Engineer: What surface does this nanobody cover on its target, an XRE family transcriptional regulator from Clostridia?
Target: MKNKLKEIRKSLNMTGVELAKKVGVSHSLIYMIEGGYRNPSMKLAKKIAKTLGKSLDEIFFDDICHETLLKSNETA
Starting nanobody: QVQLVESGGGLVQAGGSLRLSCTASGRTSSIEVTAWFRQAPGKERDRVSAIYFDDNSTWYHDSVKGRFTISRDNAKNTVYLQMNSLKPEDTAVYYCAAWALDPANPYFMDEYWGQGTQVTVSS

This is the structural model for those sequences.
């Protein structure tokens, strides 16, 4: 399933290794979830969401993001 | 494994109602989430609603909030989508999907899909 875990993690300036440490799982497990190779259990998904300070739906369900932010001129 | 069968689709006039059913068989006790998706011709598949089995919380796409209601009947292994105040833009193939806990690896769920049921809303 497509998800926004990597995008949201990076927006918080957190590495995959840091997220894995905070959640208590391997970095490879985080990598598999970010790539869509595996779907996290509800228990794991909720722990990830809590760690990032985001709702489960923000991270693992994509259709809200299209219109939730006002766009402004941005530089990288 | 898990098998899902949708039913209840059809042709209805705008303002009308339909109730979709998603009946699961197989390893149904391992299901943790059931969701409805829809795909209109030429569009991507979008998530419509979901029900989370651990706390019975629900999620709805903004376009269907207040019109659609997801519910479950655990005794029948069935999840329903009550669709009221239907609009022509609700026309799509509706798919049921379920996520069931992998007994060999409790960090993960496996994903299962039904074949889809057509809903057509005429103006």
């Amino acid at each position: 399933m497509k998800n926004k875990l990597k995008e949201i993690r990076k927006s918080l300036n957190m590495t995959g290794v840091e997220l894995a440490k905070k959640v208590g799982v391997s970095h490879s497990l985080i990598y598999m979830i970010e790539g869509g190779y595996r779907n996290p259990s509800m228990k794991l998904a909720k722990k990830i969401a809590k760690t990032l300070g985001k709702s489960l739906d923000e991270i693992f369900f994509d259709d809200i993001c299209h219109e939730t932010l006002l766009k402004s001129n941005e530089t990288a | 494994q898990v098998q899902l069968v949708e039913s209840g689709g059809g042709l209805v006039q705008a303002g009308g109602s339909l109730r979709l059913s998603c009946t699961a068989s197989g390893r149904t006790s391992s299901i943790e989430v059931t969701a409805w998706f829809r795909q209109a011709p030429g569009k991507e598949r979008d998530r419509v609603s979901a029900i989370y089995f651990d706390d019975n919380s629900t999620w709805y796409h903004d376009s269907v909030k207040g019109r659609f209601t997801i519910s479950r009947d655990n005794a029948k292994n069935t999840v329903y989508l009550q669709m009221n105040s239907l609009k022509p833009e609700d026309t799509a193939v509706y798919y049921c999907a379920a996520w069931a806990l992998d007994p060999a690896n409790p960090y993960f769920m496996d994903e299962y899909w039904g074949q889809g049921t057509q809903v057509t809303v005429s103006s």

Analyst: With each chain numbered sequentially, the binder's CDR3 lies along the target's Arg38 to Ser41 loop and reaches its hydrophobic Val25, Leu29, Met32 and Ile33. CDR1 meets target Met42, while CDR2 covers Met42, Leu56, Phe61 and the charged Lys46 and Asp57. All structures and binding outcomes here come from computer prediction, not measurement.

Engineer: What does Phe108Ser in CDR3 do?

Analyst: Predicted affinity falls sharply. Binder Phe108 rests against target Leu29, Met32, Ile33 and Arg38, and with serine the model finds no reliable binding arrangement. A small polar side chain probably leaves that greasy patch unfilled.

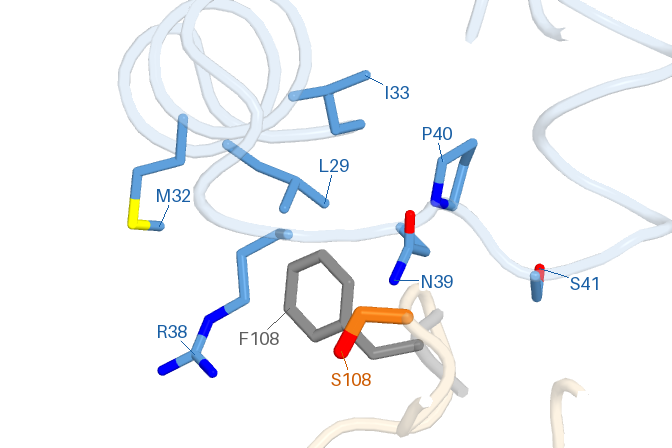
Phe108Ser near target Leu29, Met32, Ile33 and Arg38, with the old side chain gray, the new one orange and target residues blue. The close-ups each come from a single predicted structure, whose polar contacts are dashed; some don't hold up in repeat predictions, and the text doesn't count them.

Engineer: And Asp54Glu in CDR2?

Analyst: Predicted affinity is about unchanged. The longer acid keeps the salt bridge to target Lys46, although the binder shifts and its Asp55 loses its own bridge to that lysine. The starting design remains the running best.

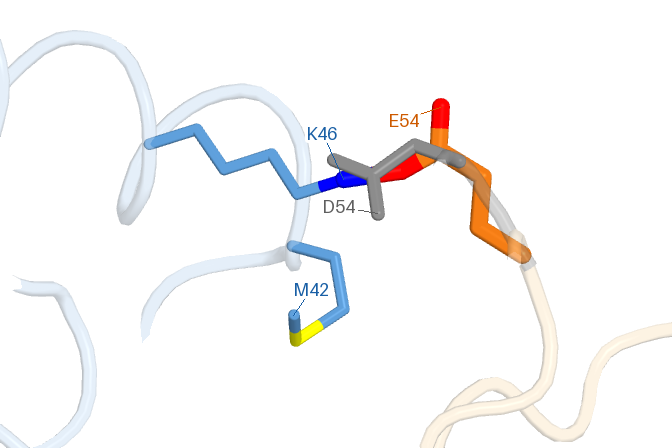
Asp54Glu beside target Met42 and Lys46.

Engineer: How about Trp59Asn + Met109Asn?

Analyst: The pair is predicted to be advantageous and becomes the running best. In CDR2, Trp59 leans on target Asp57, whereas asparagine hydrogen-bonds to it. In CDR3, Asn109 keeps the backbone pairing with target Asn39 and trades methionine's packing on Pro40 and Ser41 for a hydrogen bond to the Pro40 backbone. The binder shifts, its Glu32 gaining contact with Ser41 and its Trp99 leaving Asn39. Polar partners plausibly suit both sites, but neither mutation can take the credit alone.

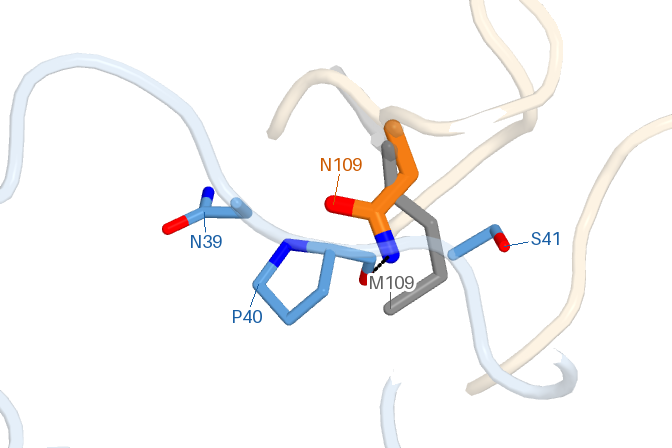
Met109Asn by target Asn39, Pro40 and Ser41, with the old binder overlaid on the new pose.

Engineer: What comes of Asp54Glu + Thr58Ala, both in CDR2?

Analyst: They are predicted to be tolerated, with no real gain, and are not kept. Glu54 again pairs with target Lys46, and neither residue at binder position 58 has a steady contact. A shift brings binder Phe37 onto target Met1, Asn59 against Asp57 and Trp99 back to Asn39, while Glu32 leaves Ser41. Either acid seems to serve at 54.

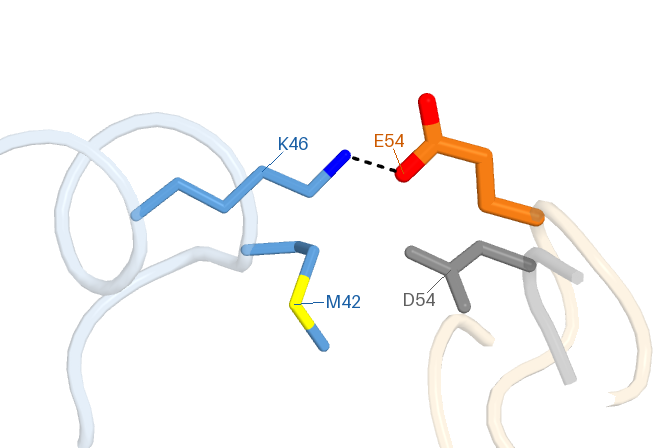
Asp54Glu with target Met42 and Lys46.

Engineer: Suppose two tyrosines lose their hydroxyls, in Tyr52Phe + Tyr107Phe?

Analyst: Predicted affinity falls, so both tyrosines stay. In CDR2, Phe52 still touches target Met42 and Phe61 but cannot hydrogen-bond to Asp57. In CDR3, Phe107 retains the packing on target Val25, Leu29 and Leu44 and the backbone pairing with Ser41. The lost hydrogen bond is a possible cause, but this design cannot separate the two mutations.

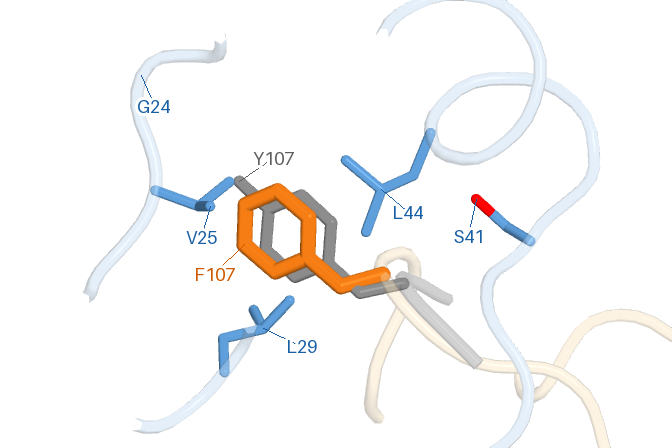
Tyr107Phe among target Val25, Leu29, Ser41 and Leu44.

Engineer: What about Leu101Pro + Phe108Met in CDR3?

Analyst: That is predicted to be severely damaging. Binder Leu101 normally sits against target Ser41 and Phe108 on the Leu29 patch, but this variant cannot be placed with confidence. Proline may distort the loop, or flexible methionine may fill the patch poorly.

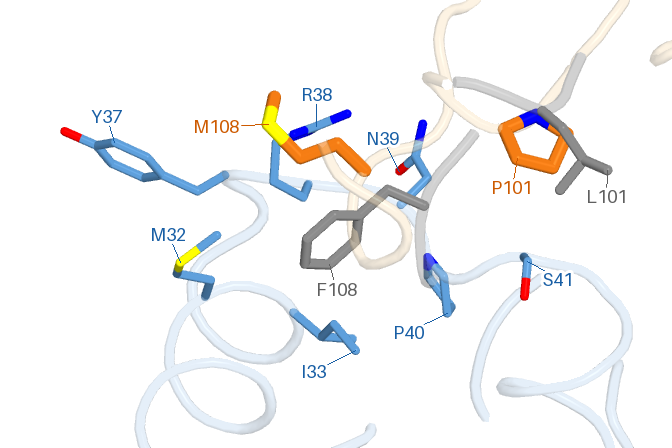
Phe108Met + Leu101Pro overlaid on the earlier pose, near target Met32, Ile33, Arg38 and Ser41.

Engineer: And Glu32Asn + Phe108Val?

Analyst: Predicted affinity drops steeply, and no dependable pose emerges. Binder Glu32, in CDR1, touches target Ser41 and Met42 and hydrogen-bonds to the Met42 backbone. Asparagine may be too short for that, and valine too short to reach Leu29 as Phe108 does. Either could be responsible.

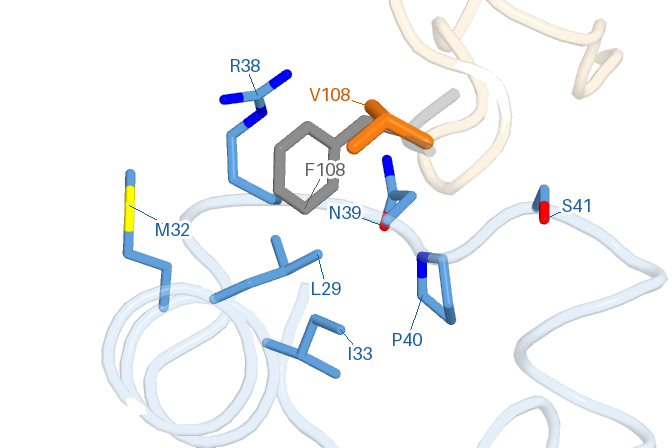
Phe108Val facing target Leu29, Met32, Ile33 and Arg38.

Engineer: How does Leu101Tyr fare alone?

Analyst: It is predicted to be very damaging. Leucine's contact with target Ser41 gives way to an uncertain pose for the whole binder. So modest a contact hardly explains the loss, though a bulky ring might crowd CDR3 where it meets the target loop.

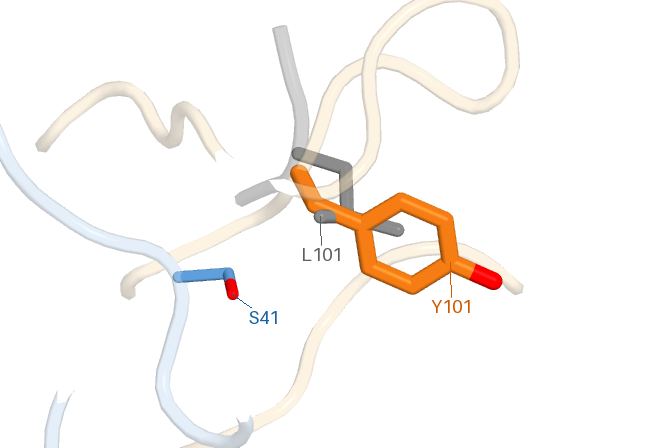
Leu101Tyr next to target Ser41.

Engineer: What happens with Asp54His + Leu101Ile?

Analyst: Predicted affinity falls. Histidine touches and hydrogen-bonds to target Lys46, but the salt bridge from position 54 is gone. Ile101 has no steady hold on target Ser41, although binder Tyr107 gains a backbone hydrogen bond there as the pose moves. Losing the charge pair or leucine's fit could each cost something, and neither mutation is kept.

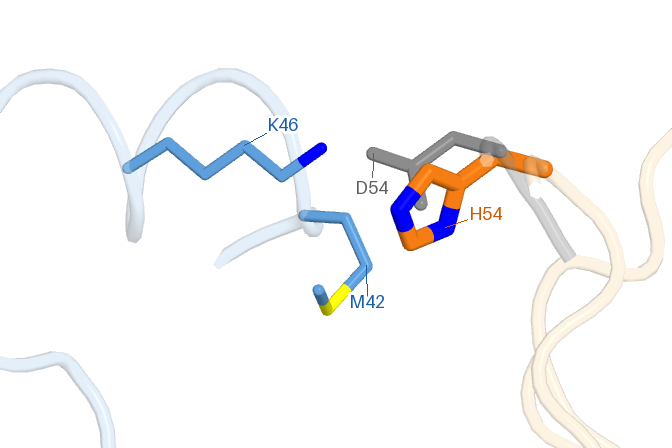
Asp54His alongside target Met42 and Lys46.

Engineer: What of Asn59Arg + Pro106Lys?

Analyst: Predicted affinity rises, making this the running best. Where Asn59 offers a hydrogen bond, arginine lies against target Asp57 and forms a salt bridge, with some shift in pose. In CDR3, Lys106 keeps proline's backbone hydrogen bond to target Ser41. The new charge pair is the likelier explanation, though it is not isolated.

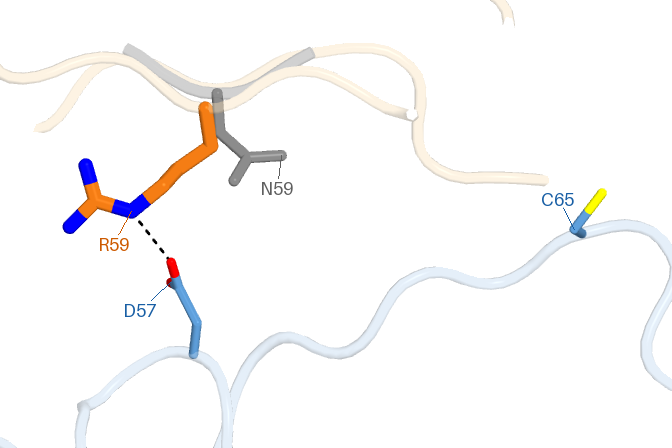
Asn59Arg near target Asp57 and Cys65.

Engineer: And Tyr107Asp + Phe108Leu in CDR3?

Analyst: This combination is predicted to be advantageous and takes over as the running best. Asp107 keeps the backbone pairing with target Ser41 and the contact with Leu44, giving up Val25 and Leu29. Leu108 holds Leu29 and Arg38 but not Met32 or Ile33. Binder Asp102 also loses a salt bridge to Arg38, and Asn109 its bond to the Pro40 backbone. Elsewhere, the binder's framework Arg47 gains a salt bridge to target Asp63, and Arg59 reaches His66.

The local losses don't explain the improvement, so the distant gains may matter. Evidently position 108 can do without a ring in this setting, perhaps because leucine still reaches Leu29.

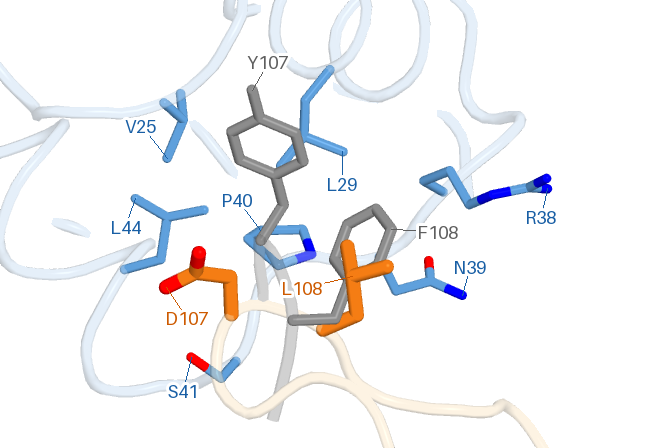
Tyr107Asp + Phe108Leu with target Val25, Leu29, Arg38, Ser41 and Leu44.

Engineer: Where does Glu32Phe + Asn109Leu lead?

Analyst: To a large fall in predicted affinity, with no trustworthy pose. Phenylalanine cannot make Glu32's side-chain hydrogen bond to the target Met42 backbone. Binder Asn109 pairs with Asn39 and touches Pro40, but the starting design manages with hydrophobic methionine there, so suspicion leans toward position 32, without proof.

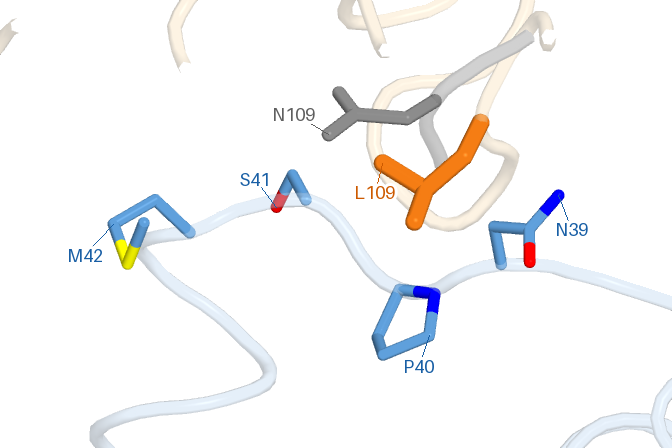
Asn109Leu overlaid on the earlier pose, by target Asn39, Pro40, Ser41 and Met42.

Engineer: What does Tyr52Phe do by itself?

Analyst: Predicted affinity rises, and it joins the running best. The ring still sits on target Met42, Leu56 and Phe61, while the hydrogen bond to Asp57 disappears. Binder Arg59 stops packing against Asp57 but keeps its salt bridge. With arginine serving that acid, the hydroxyl may be dispensable beside a hydrophobic patch. The earlier fall with Tyr52Phe could therefore reflect Tyr107Phe or the different neighbors, including Asn59.

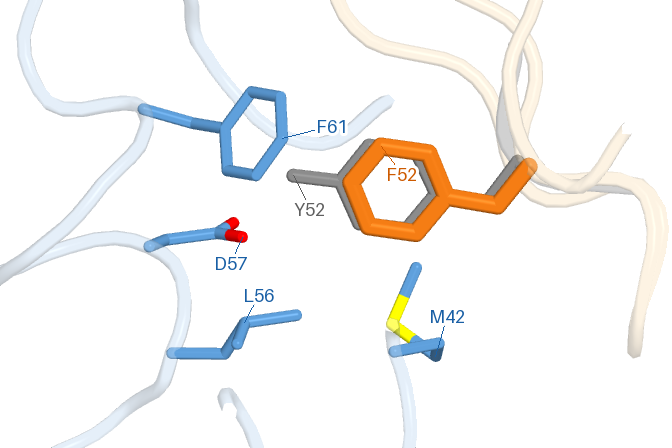
Tyr52Phe among target Met42, Leu56, Asp57 and Phe61.

Engineer: And Arg59Trp, restoring the original residue?

Analyst: The reversal is predicted to be highly damaging. Arg59 bridges to target Asp57 and lies along Ile64, Cys65 and His66, whereas tryptophan leaves the binder without a convincing placement. Since tryptophan is accommodated in the starting design, the interface has probably come to depend on arginine's charge and reach.

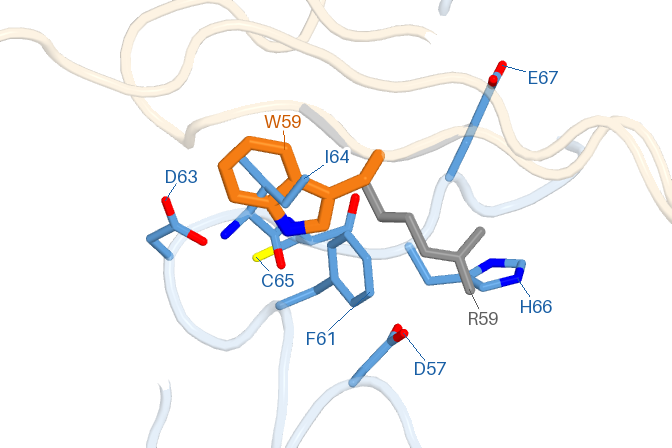
Arg59Trp overlaid on the earlier pose, near target Asp57, Ile64, Cys65 and His66.

Engineer: How does Glu32Tyr + Phe52Tyr turn out?

Analyst: Predicted affinity plunges, and the pose becomes uncertain. Binder Glu32 and Phe52 both touch target Met42. Tyrosine at 52 is compatible with earlier designs, which points toward the bulky ring replacing Glu32 and its hydrogen bond to the target backbone.

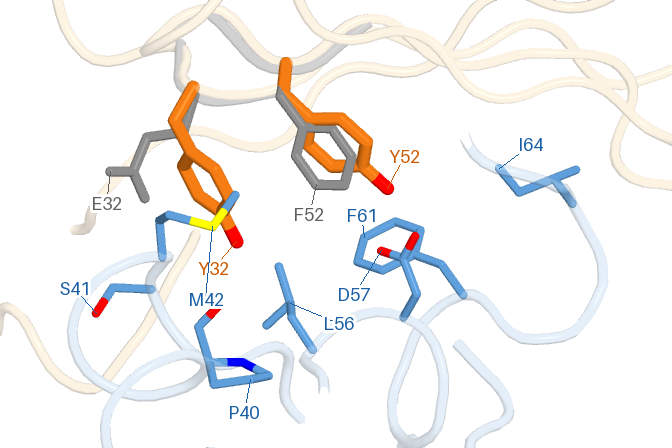
Phe52Tyr + Glu32Tyr overlaid on the earlier pose, around target Ser41, Met42, Leu56 and Phe61.

Engineer: What about Phe52Tyr + Ser57Asn in CDR2?

Analyst: The pair is predicted to be damaging. Tyr52 keeps the ring contacts and regains its hydrogen bond to target Asp57, and binder Arg59 settles against that acid again. Binder Ser57 only grazes target His66, and asparagine finds no steady partner. Binder Thr58 also loses its backbone pairing with target Glu67. The result fits a preference for Phe52 here, though Ser57Asn may contribute.

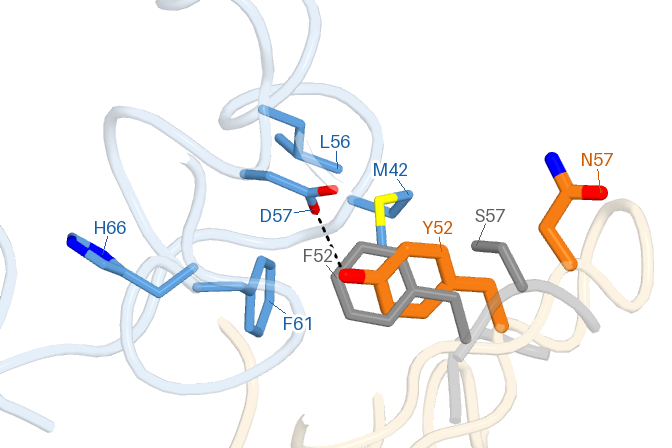
Phe52Tyr + Ser57Asn near target Met42, Leu56, Asp57, Phe61 and His66.

Engineer: Which design comes out best overall?

Analyst: The one carrying Tyr52Phe + Trp59Arg + Pro106Lys + Tyr107Asp + Phe108Leu + Met109Asn. Its predicted affinity is far above the start's, and its interface is modelled with confidence.
Final sequence: QVQLVESGGGLVQAGGSLRLSCTASGRTSSIEVTAWFRQAPGKERDRVSAIFFDDNSTRYHDSVKGRFTISRDNAKNTVYLQMNSLKPEDTAVYYCAAWALDPANKDLNDEYWGQGTQVTVSS

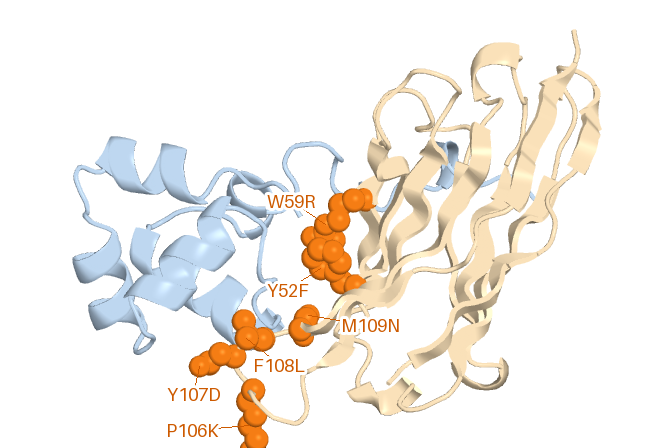
The final complex, with the target pale blue, the binder pale orange and side chains that differ from the start as orange spheres.

Engineer: So what does this target want from a binder?

Analyst: The predictions favor a CDR3 whose backbone, at binder positions 106, 107 and 109, hydrogen-bonds to target Ser41 and Asn39. They favor leucine at 101 and a sizeable hydrophobic side chain at 108, leucine or phenylalanine, against target Leu29. Around target Met42, they favor binder Glu32 bonding to the backbone and an aromatic ring at 52, preferably phenylalanine in the final setting.

Complementary charges complete the site: an acid at binder 54 for target Lys46, Arg59 for Asp57 and Arg47 for Asp63. Binder Thr58 and Tyr60 add backbone pairing with target Glu67 and Cys65.

The predictions argue against serine at 108, tyrosine at 101 and a return to tryptophan at 59. Replacing Glu32, removing the charge at 54, or using proline or isoleucine at 101 or valine or methionine at 108 also looks unfavorable, though that evidence comes only from paired mutations.